The target is a metalloregulator of the ArsR/SmtB family of transcription factors, from Chromatiales. Its binding site is a largely helical surface that brings together a stretch near the N-terminus and a second stretch much later in the chain.

Target sequence: MDLESHPFFHALSDPTRIRCLALLHAHGDLCVCDLTRALDQSQPKISRHLALLRDVGVVQARREGVWMHYHVNRELPAWAKGVLDVALPAFSATPQGRADQLAWADKAERCSPGEVND

Starting design, a 65-residue minibinder: SEDDEEDAEIRRMIKRILKKILRVIERKIRQGNEEYRDPLEDLKEVLREFLAAADDDDDDDEEDD

The predicted pose of the binder on its target:
């Protein structure tokens, strides 16, 4: 299974994807709207990167009501989980990662399907 | 241009994080976790190969331990 880890490292090696993953790892499951607001990125861009992470198997999607939520794949092999458990906290400790966590905390109370924040 | 600059900085952070992970893996192998030795050696090889392919960037890497 070692050759499959190249797609895994490729998935981590994108600025938008590692930011998404760091928030998912820290907060469990998030919807696309939460990620777009926290990262100040367009919804099409965030959705595309989440789909790439799902296709590789790093995250799983689940429907909750009318919204798609994503979370880190709980069935990852132990080596992949071990990498995420080191890499994602380390990214969250960088200036960008800290900013992302703060932006998330500021906006977490406002994540409502009926509220539009452009 | 701003997107390129931000992307480049984050890619440097990612490479630095991956190098840190490699050091963690090497440390775990030295600690004599016999139960995990073969999987850790395999992961070490993949990560070293991945980082070697990234040498095409030829950027200044700094350790931040």
């Amino acid at each position: 299974m070692d050759l499959e880890s190249h797609p895994f490292f490729h998935a981590l090696s994108d600025p938008t994807r590692i930011r998404c993953l760091a928030l998912l790892h820290a907060h469990g499951d998030l919807c696309v709207c939460d990620l777009t607001r926290a990262l100040d990125q367009s919804q099409p861009k965030i959705s595309r990167h989440l789909a790439l992470l799902r296709d590789v198997g790093v995250v799983q999607a689940r429907r909750e009501g009318v919204w798609m939520h994503y979370h880190v794949n709980r069935e990852l092999p132990a080596w992949a989980k071990g990498v995420l458990d080191v890499a994602l906290p380390a990214f969250s400790a960088t200036p960008q990662g800290r900013a992302d966590q703060l932006a998330w905390a500021d906006k977490a109370e406002r994540c409502s399907p009926g509220e539009v924040n452009d | 241009s701003e997107d390129d600059e931000e992307d480049a900085e984050i890619r440097r952070m990612i490479k630095r994080i991956l190098k840190k992970i490699l050091r963690v893996i090497e440390r775990k192998i030295r600690q004599g976790n016999e139960e995990y030795r073969d999987p850790l050696e395999d992961l070490k090889e993949v990560l070293r190969e991945f980082l070697a392919a990234a040498d095409d960037d030829d950027d200044d890497d700094e350790e931040d331990d």

The binder began with its first helix running past the target's P15 and across V83, A87 and F91, and its second lying near the target's H6, F9 and W79. All structures and binding changes here were computed, not measured. Each round mutated the best design so far, called the parent.

Round 1 tested F to G at position 50, which was predicted to hurt binding. In the parent, this second-helix ring lay against the target's H6, F9, H10 and S13. The variant could not be placed with confidence. Glycine leaves no side chain to cover that surface and also destabilizes helices, so either effect may have contributed.

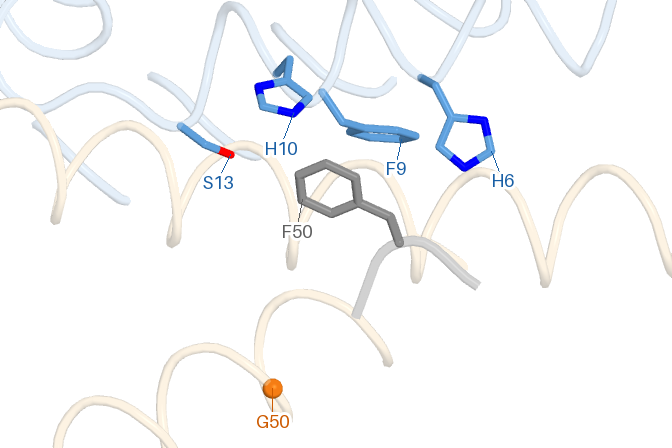
F to G at position 50 near the target's H6, F9, H10 and S13, with the old side chain gray, the new residue orange and target residues blue. Here and below, any dashes link polar atoms that lie close in one sampled model; the text goes by what most predictions agree on, which may be fewer bonds.

Round 2 combined M to N at position 13 with I to K at position 17, and was predicted to reduce affinity sharply. These first-helix residues had touched the target's T94 and its A87, A90 and F91, respectively. No reliable pose emerged. Putting polar groups against a mostly nonpolar surface was the likely problem, though the two effects could not be separated.

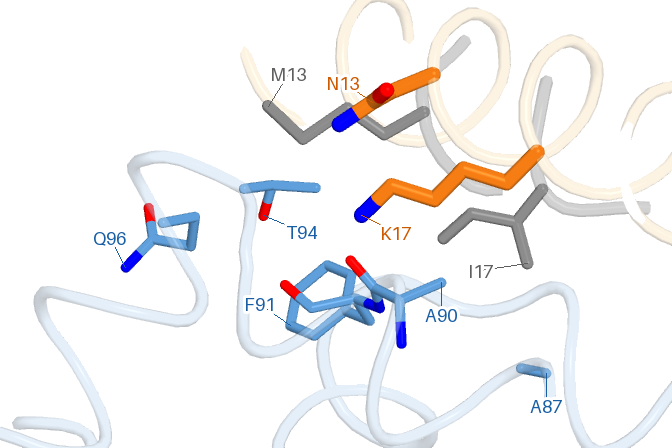
I to K at position 17 and M to N at position 13, near the target's A87, A90, F91 and T94.

Swapping I to Y at position 14 in round 3 gave a weaker predicted binder. The isoleucine had nestled against the target's S13, D14 and I18. Tyrosine may have been too bulky for that spot, but the variant's placement was too uncertain to confirm it.

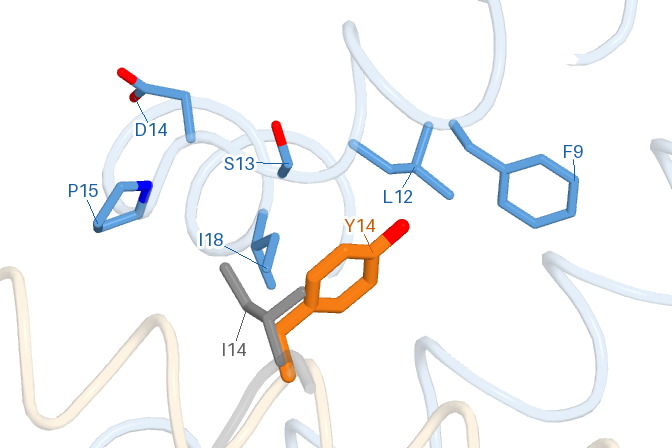
I to Y at position 14, near the target's S13, D14, P15 and I18.

Round 4 changed D to N at position 7, E to D at position 35 and D to Q at position 42, and the predicted interface was worse than the parent's. Only the binder's D7 had made a consistent contact, with the target's P15. The variant had no dependable pose, and the old contacts did not explain the loss.

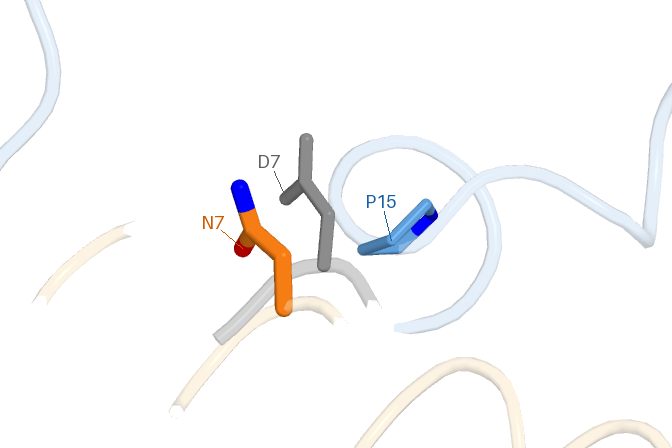
D to N at position 7, beside the target's P15.

After L to V at position 18 in round 5, the binder was expected to bind more loosely. The leucine had reached from the first helix to the target's F9. Valine is shorter and less comfortable in a helix, either of which could have mattered, although the model offered no firm pose to inspect.

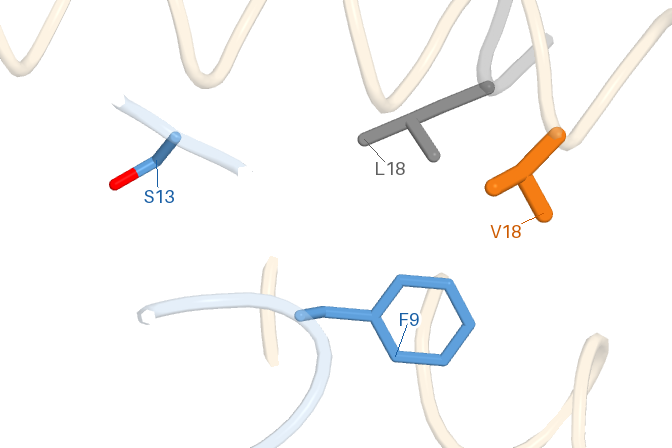
L to V at position 18, near the target's F9 and S13.

In round 6, I to L at position 17 was unfavorable for predicted binding. Isoleucine had fitted against the target's A87, A90 and F91, whereas the leucine variant's position was uncertain. The two side chains have the same size and differ in branching, which suggested that this patch selects for shape as well as hydrophobicity.

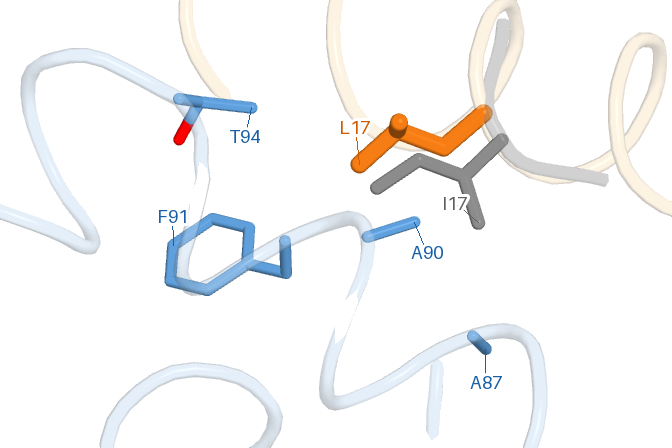
I to L at position 17, near the target's A87, A90 and F91.

Round 7 tested D to N at position 7, L to A at position 43 and A to E at position 53, which together were predicted to help binding. The binder's N7 stayed on the target's P15, its A43 still touched the target's F9 and W79, and its E53 made no lasting contact.

More changed elsewhere. The binder's Y36 and P39 reached the target's A78 and W79, respectively, and its D42 formed a hydrogen bond to the target's S5, while its L18 left the target's F9. The small alanine may have let the second helix settle closer, but no variant isolated it. This design became the parent, with all three mutations.

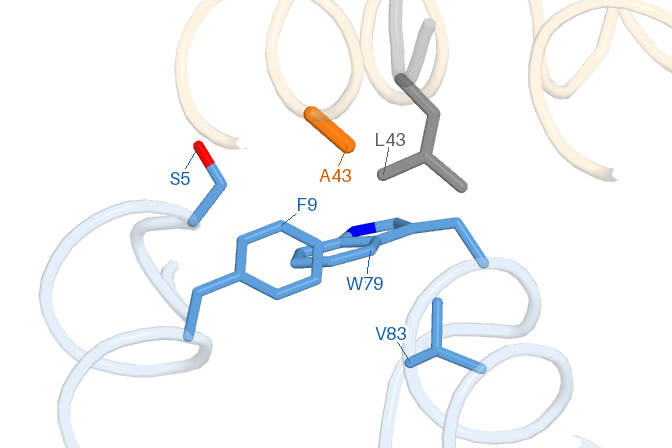
L to A at position 43, near the target's S5, F9, W79 and V83.

Round 8 paired I to Y at position 10 with I to V at position 17, and predicted affinity fell far below the parent's. The binder's I10 had sat against the target's P15, F91 and Q96, and its I17 against the target's A87, A90 and F91. No trustworthy pose was found. Crowding at the first position, a gap at the second, or both could have been responsible.

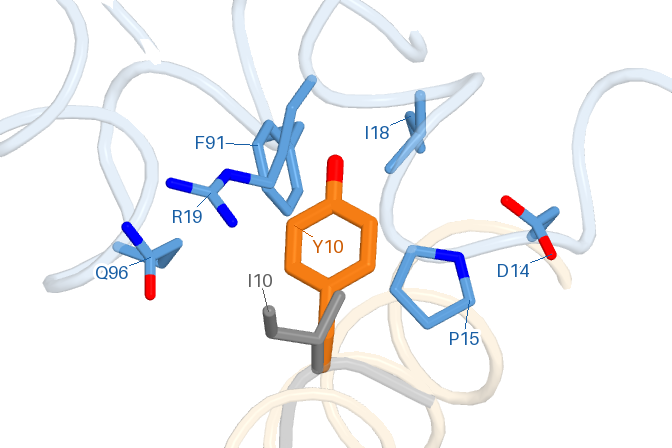
I to Y at position 10, near the target's P15, I18, F91 and Q96.

Swapping A to M at position 54 in round 9 left predicted binding about the same. Neither residue kept a contact with the target from this part of the second helix, so the extra hydrophobic surface apparently had nothing to cover. The parent was retained.

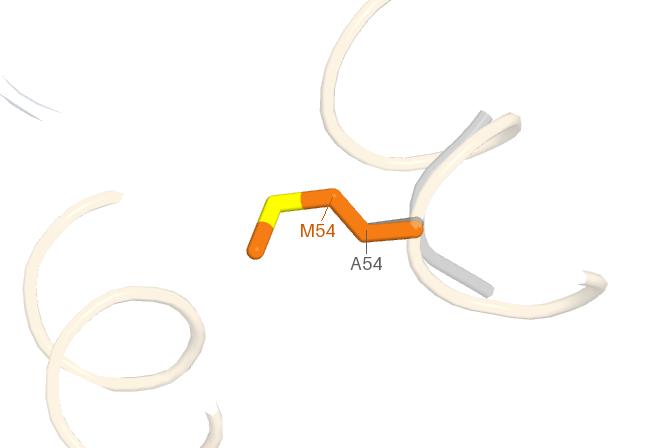
A to M at position 54, with no target residue close enough to be drawn.

Round 10 changed K to S at position 20 and L to E at position 40, and the modelled interface was poorer than the parent's. Position 20 had no consistent contact before or after. The binder's L40 had rested on the target's W79, which the glutamate only grazed, and its Y36 also lost the target's A78. Trading a nonpolar partner of the tryptophan for a charge was the more plausible cause, though it was not tested alone.

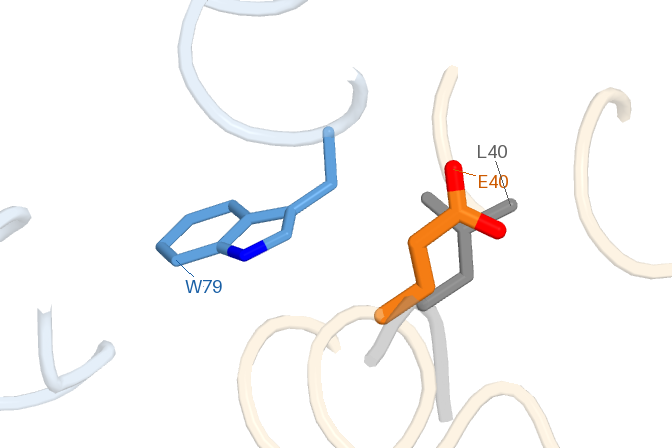
L to E at position 40, beside the target's W79.

After I to M at position 25 in round 11, the binder was predicted to bind much more tightly. Isoleucine had only brushed the target's F9 and V83 from the first helix, while methionine packed against both. Its longer, flexible, nonpolar side chain probably filled space that the branched one could not reach.

The binder also gained contacts from K20 to the target's V86, Y36 to the target's W79 and P39 to the target's S5. It gave up those from Y36 to A78, A43 to W79 and V46 to S5. M25 was carried forward in the new parent.

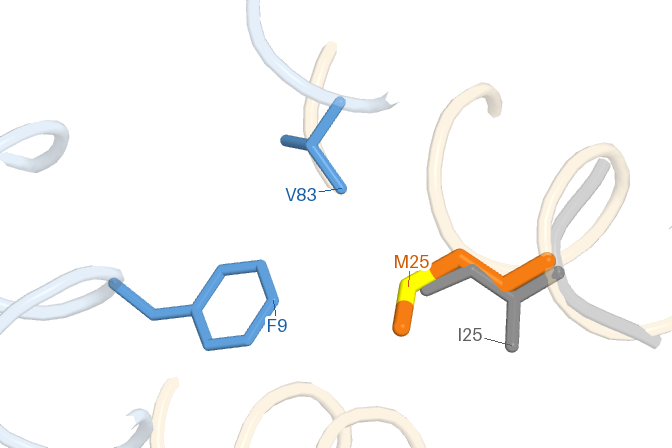
I to M at position 25, near the target's F9 and V83.

In round 12, I to F at position 10, A to M at position 43 and E to D at position 49 were together strongly unfavorable for predicted binding. The new phenylalanine kept the target's P15 but exchanged F91 and Q96 for D14 and I18. Nearby, the binder's R11 lost the target's P15, and its I14 lost the target's S13 and D14. The binder's M43 still met the target's F9, while D49 lacked the glutamate's faint contact with the target's H6.

Despite some new contacts elsewhere, the ring may have disturbed the seating of the first helix. That would fit round 8, but both rounds included other mutations.

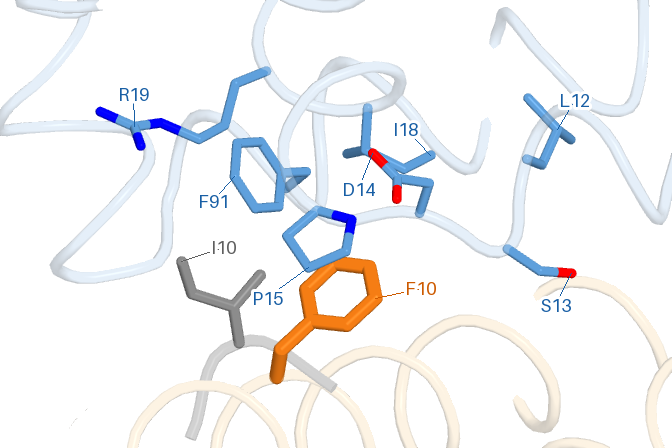
I to F at position 10, near the target's D14, P15, I18 and F91.

Round 13 tested Y to F at position 36, E to N at position 45 and V to T at position 46, which were predicted to weaken binding. Along the second helix, position 36 moved from the target's W79 to A78, and position 45 lost the target's H6. T46 kept the target's H6 and F9 but traded H10 for S5. The first helix also shifted, with I14 leaving the target's P15, and K20 and V24 leaving its V86. Poorer packing around the histidines was one possible cause among several.

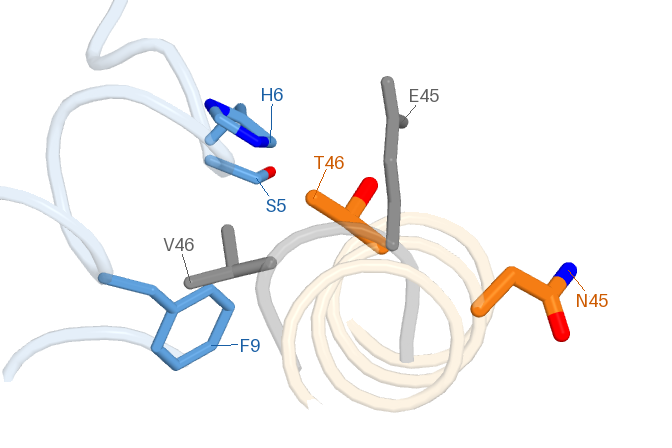
V to T at position 46 and E to N at position 45, near the target's S5, H6 and F9.

Round 14 combined A to R at position 43, E to D at position 45 and E to D at position 49, and was predicted to reduce affinity greatly. The arginine lay on the target's W79 in place of the F9 that alanine had touched. Both aspartates, shorter than the glutamates they replaced, lost touch with the target's H6, and the first helix shed the same contacts as in round 13. A bulky charge near F9 and lost reach toward H6 could both have contributed.

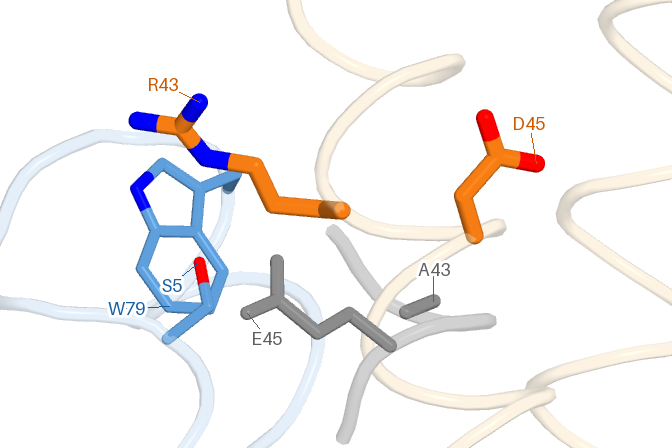
A to R at position 43 and E to D at position 45, near the target's S5 and W79.

Swapping I to V at position 21 and Y to E at position 36 in round 15 produced a design expected to bind about as well as the parent. Valine kept the target's V83 and A87 and added V86. Glutamate left the target's W79 but lay against A78 and hydrogen-bonded to its backbone. Elsewhere, gains such as the binder's L47 meeting the target's F9 may have offset losses such as M25 leaving that same ring. Neither mutation was kept.

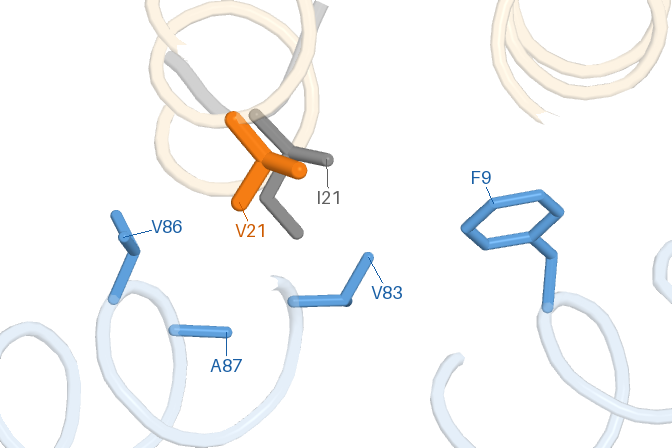
I to V at position 21, near the target's F9, V83, V86 and A87.

Round 16 changed V to D at position 46, and the predicted interface was far worse than the parent's. Valine had packed against the target's H6, F9 and H10. Aspartate lost those contacts and instead hydrogen-bonded to the target's S5, while the first helix again slipped from the target's P15 at I14 and from its V86 at K20 and V24. The new bond apparently could not repay the lost nonpolar packing, a reading also consistent with the milder decline when threonine was tried.

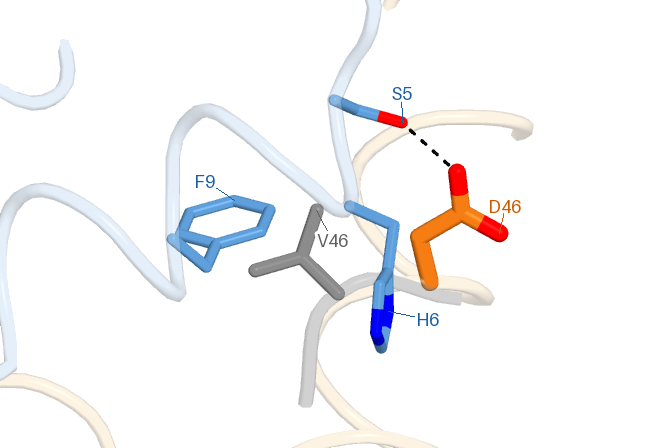
V to D at position 46, near the target's S5, H6 and F9.

After E to R at position 6 and M to I at position 13 in round 17, the binder was predicted to bind more tightly. The arginine packed against the target's Q96, which glutamate had only skimmed, though it also came near the like charge of the target's R19. Isoleucine kept the target's T94 and exchanged P95 for F91, and the binder's I10 gained the target's R19. Better packing may have outweighed the repulsion, but neither mutation could be credited alone. Both were kept.

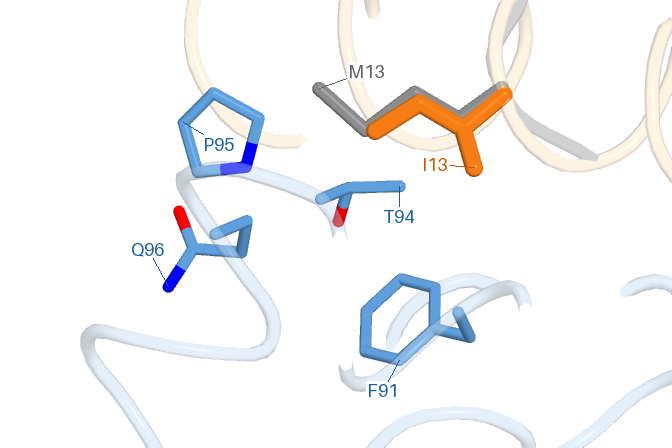
M to I at position 13, near the target's F91, T94, P95 and Q96.

That design was the best overall. It differed from the start at R6, N7, I13, M25, A43 and E53, had a confidently modelled interface, and was predicted to bind far better.

Final design: SEDDERNAEIRRIIKRILKKILRVMERKIRQGNEEYRDPLEDAKEVLREFLAEADDDDDDDEEDD

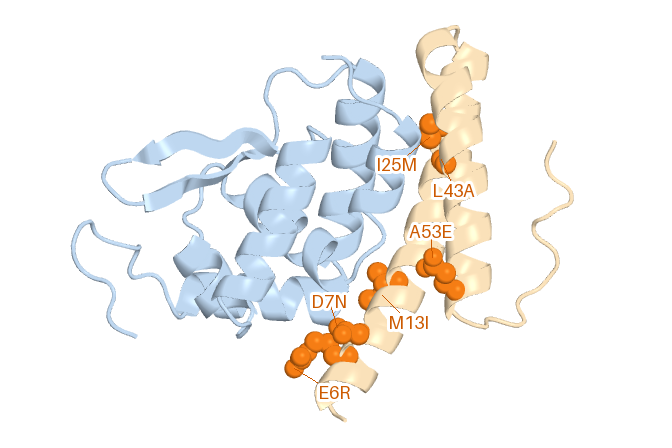
The final complex, with the target pale blue, the binder pale orange and side chains that differ from the start shown as orange spheres.

For this target, the predictions favored closely fitted nonpolar side chains along the binder's first helix: isoleucine at 10, 13 and 17 around the target's F91, and at 14 against its S13 to I18 stretch. Methionine at 25, reaching the target's F9 and V83, gave the clearest gain from a single mutation. Position 21 tolerated valine in the one combination tried.

On the second helix, they favored valine at 46 against the target's H6 and F9, and phenylalanine over glycine at 50. With less direct evidence, they also favored leucine at 40, a small residue at 43, and the binder's D42, E45 and E49 around the target's S5 and H6. Designs were predicted to fare worse with aromatic rings at 10 or 14, any tested replacement at 17, valine at 18, or charges at 40, 43 or 46, although several of these were seen only alongside other mutations.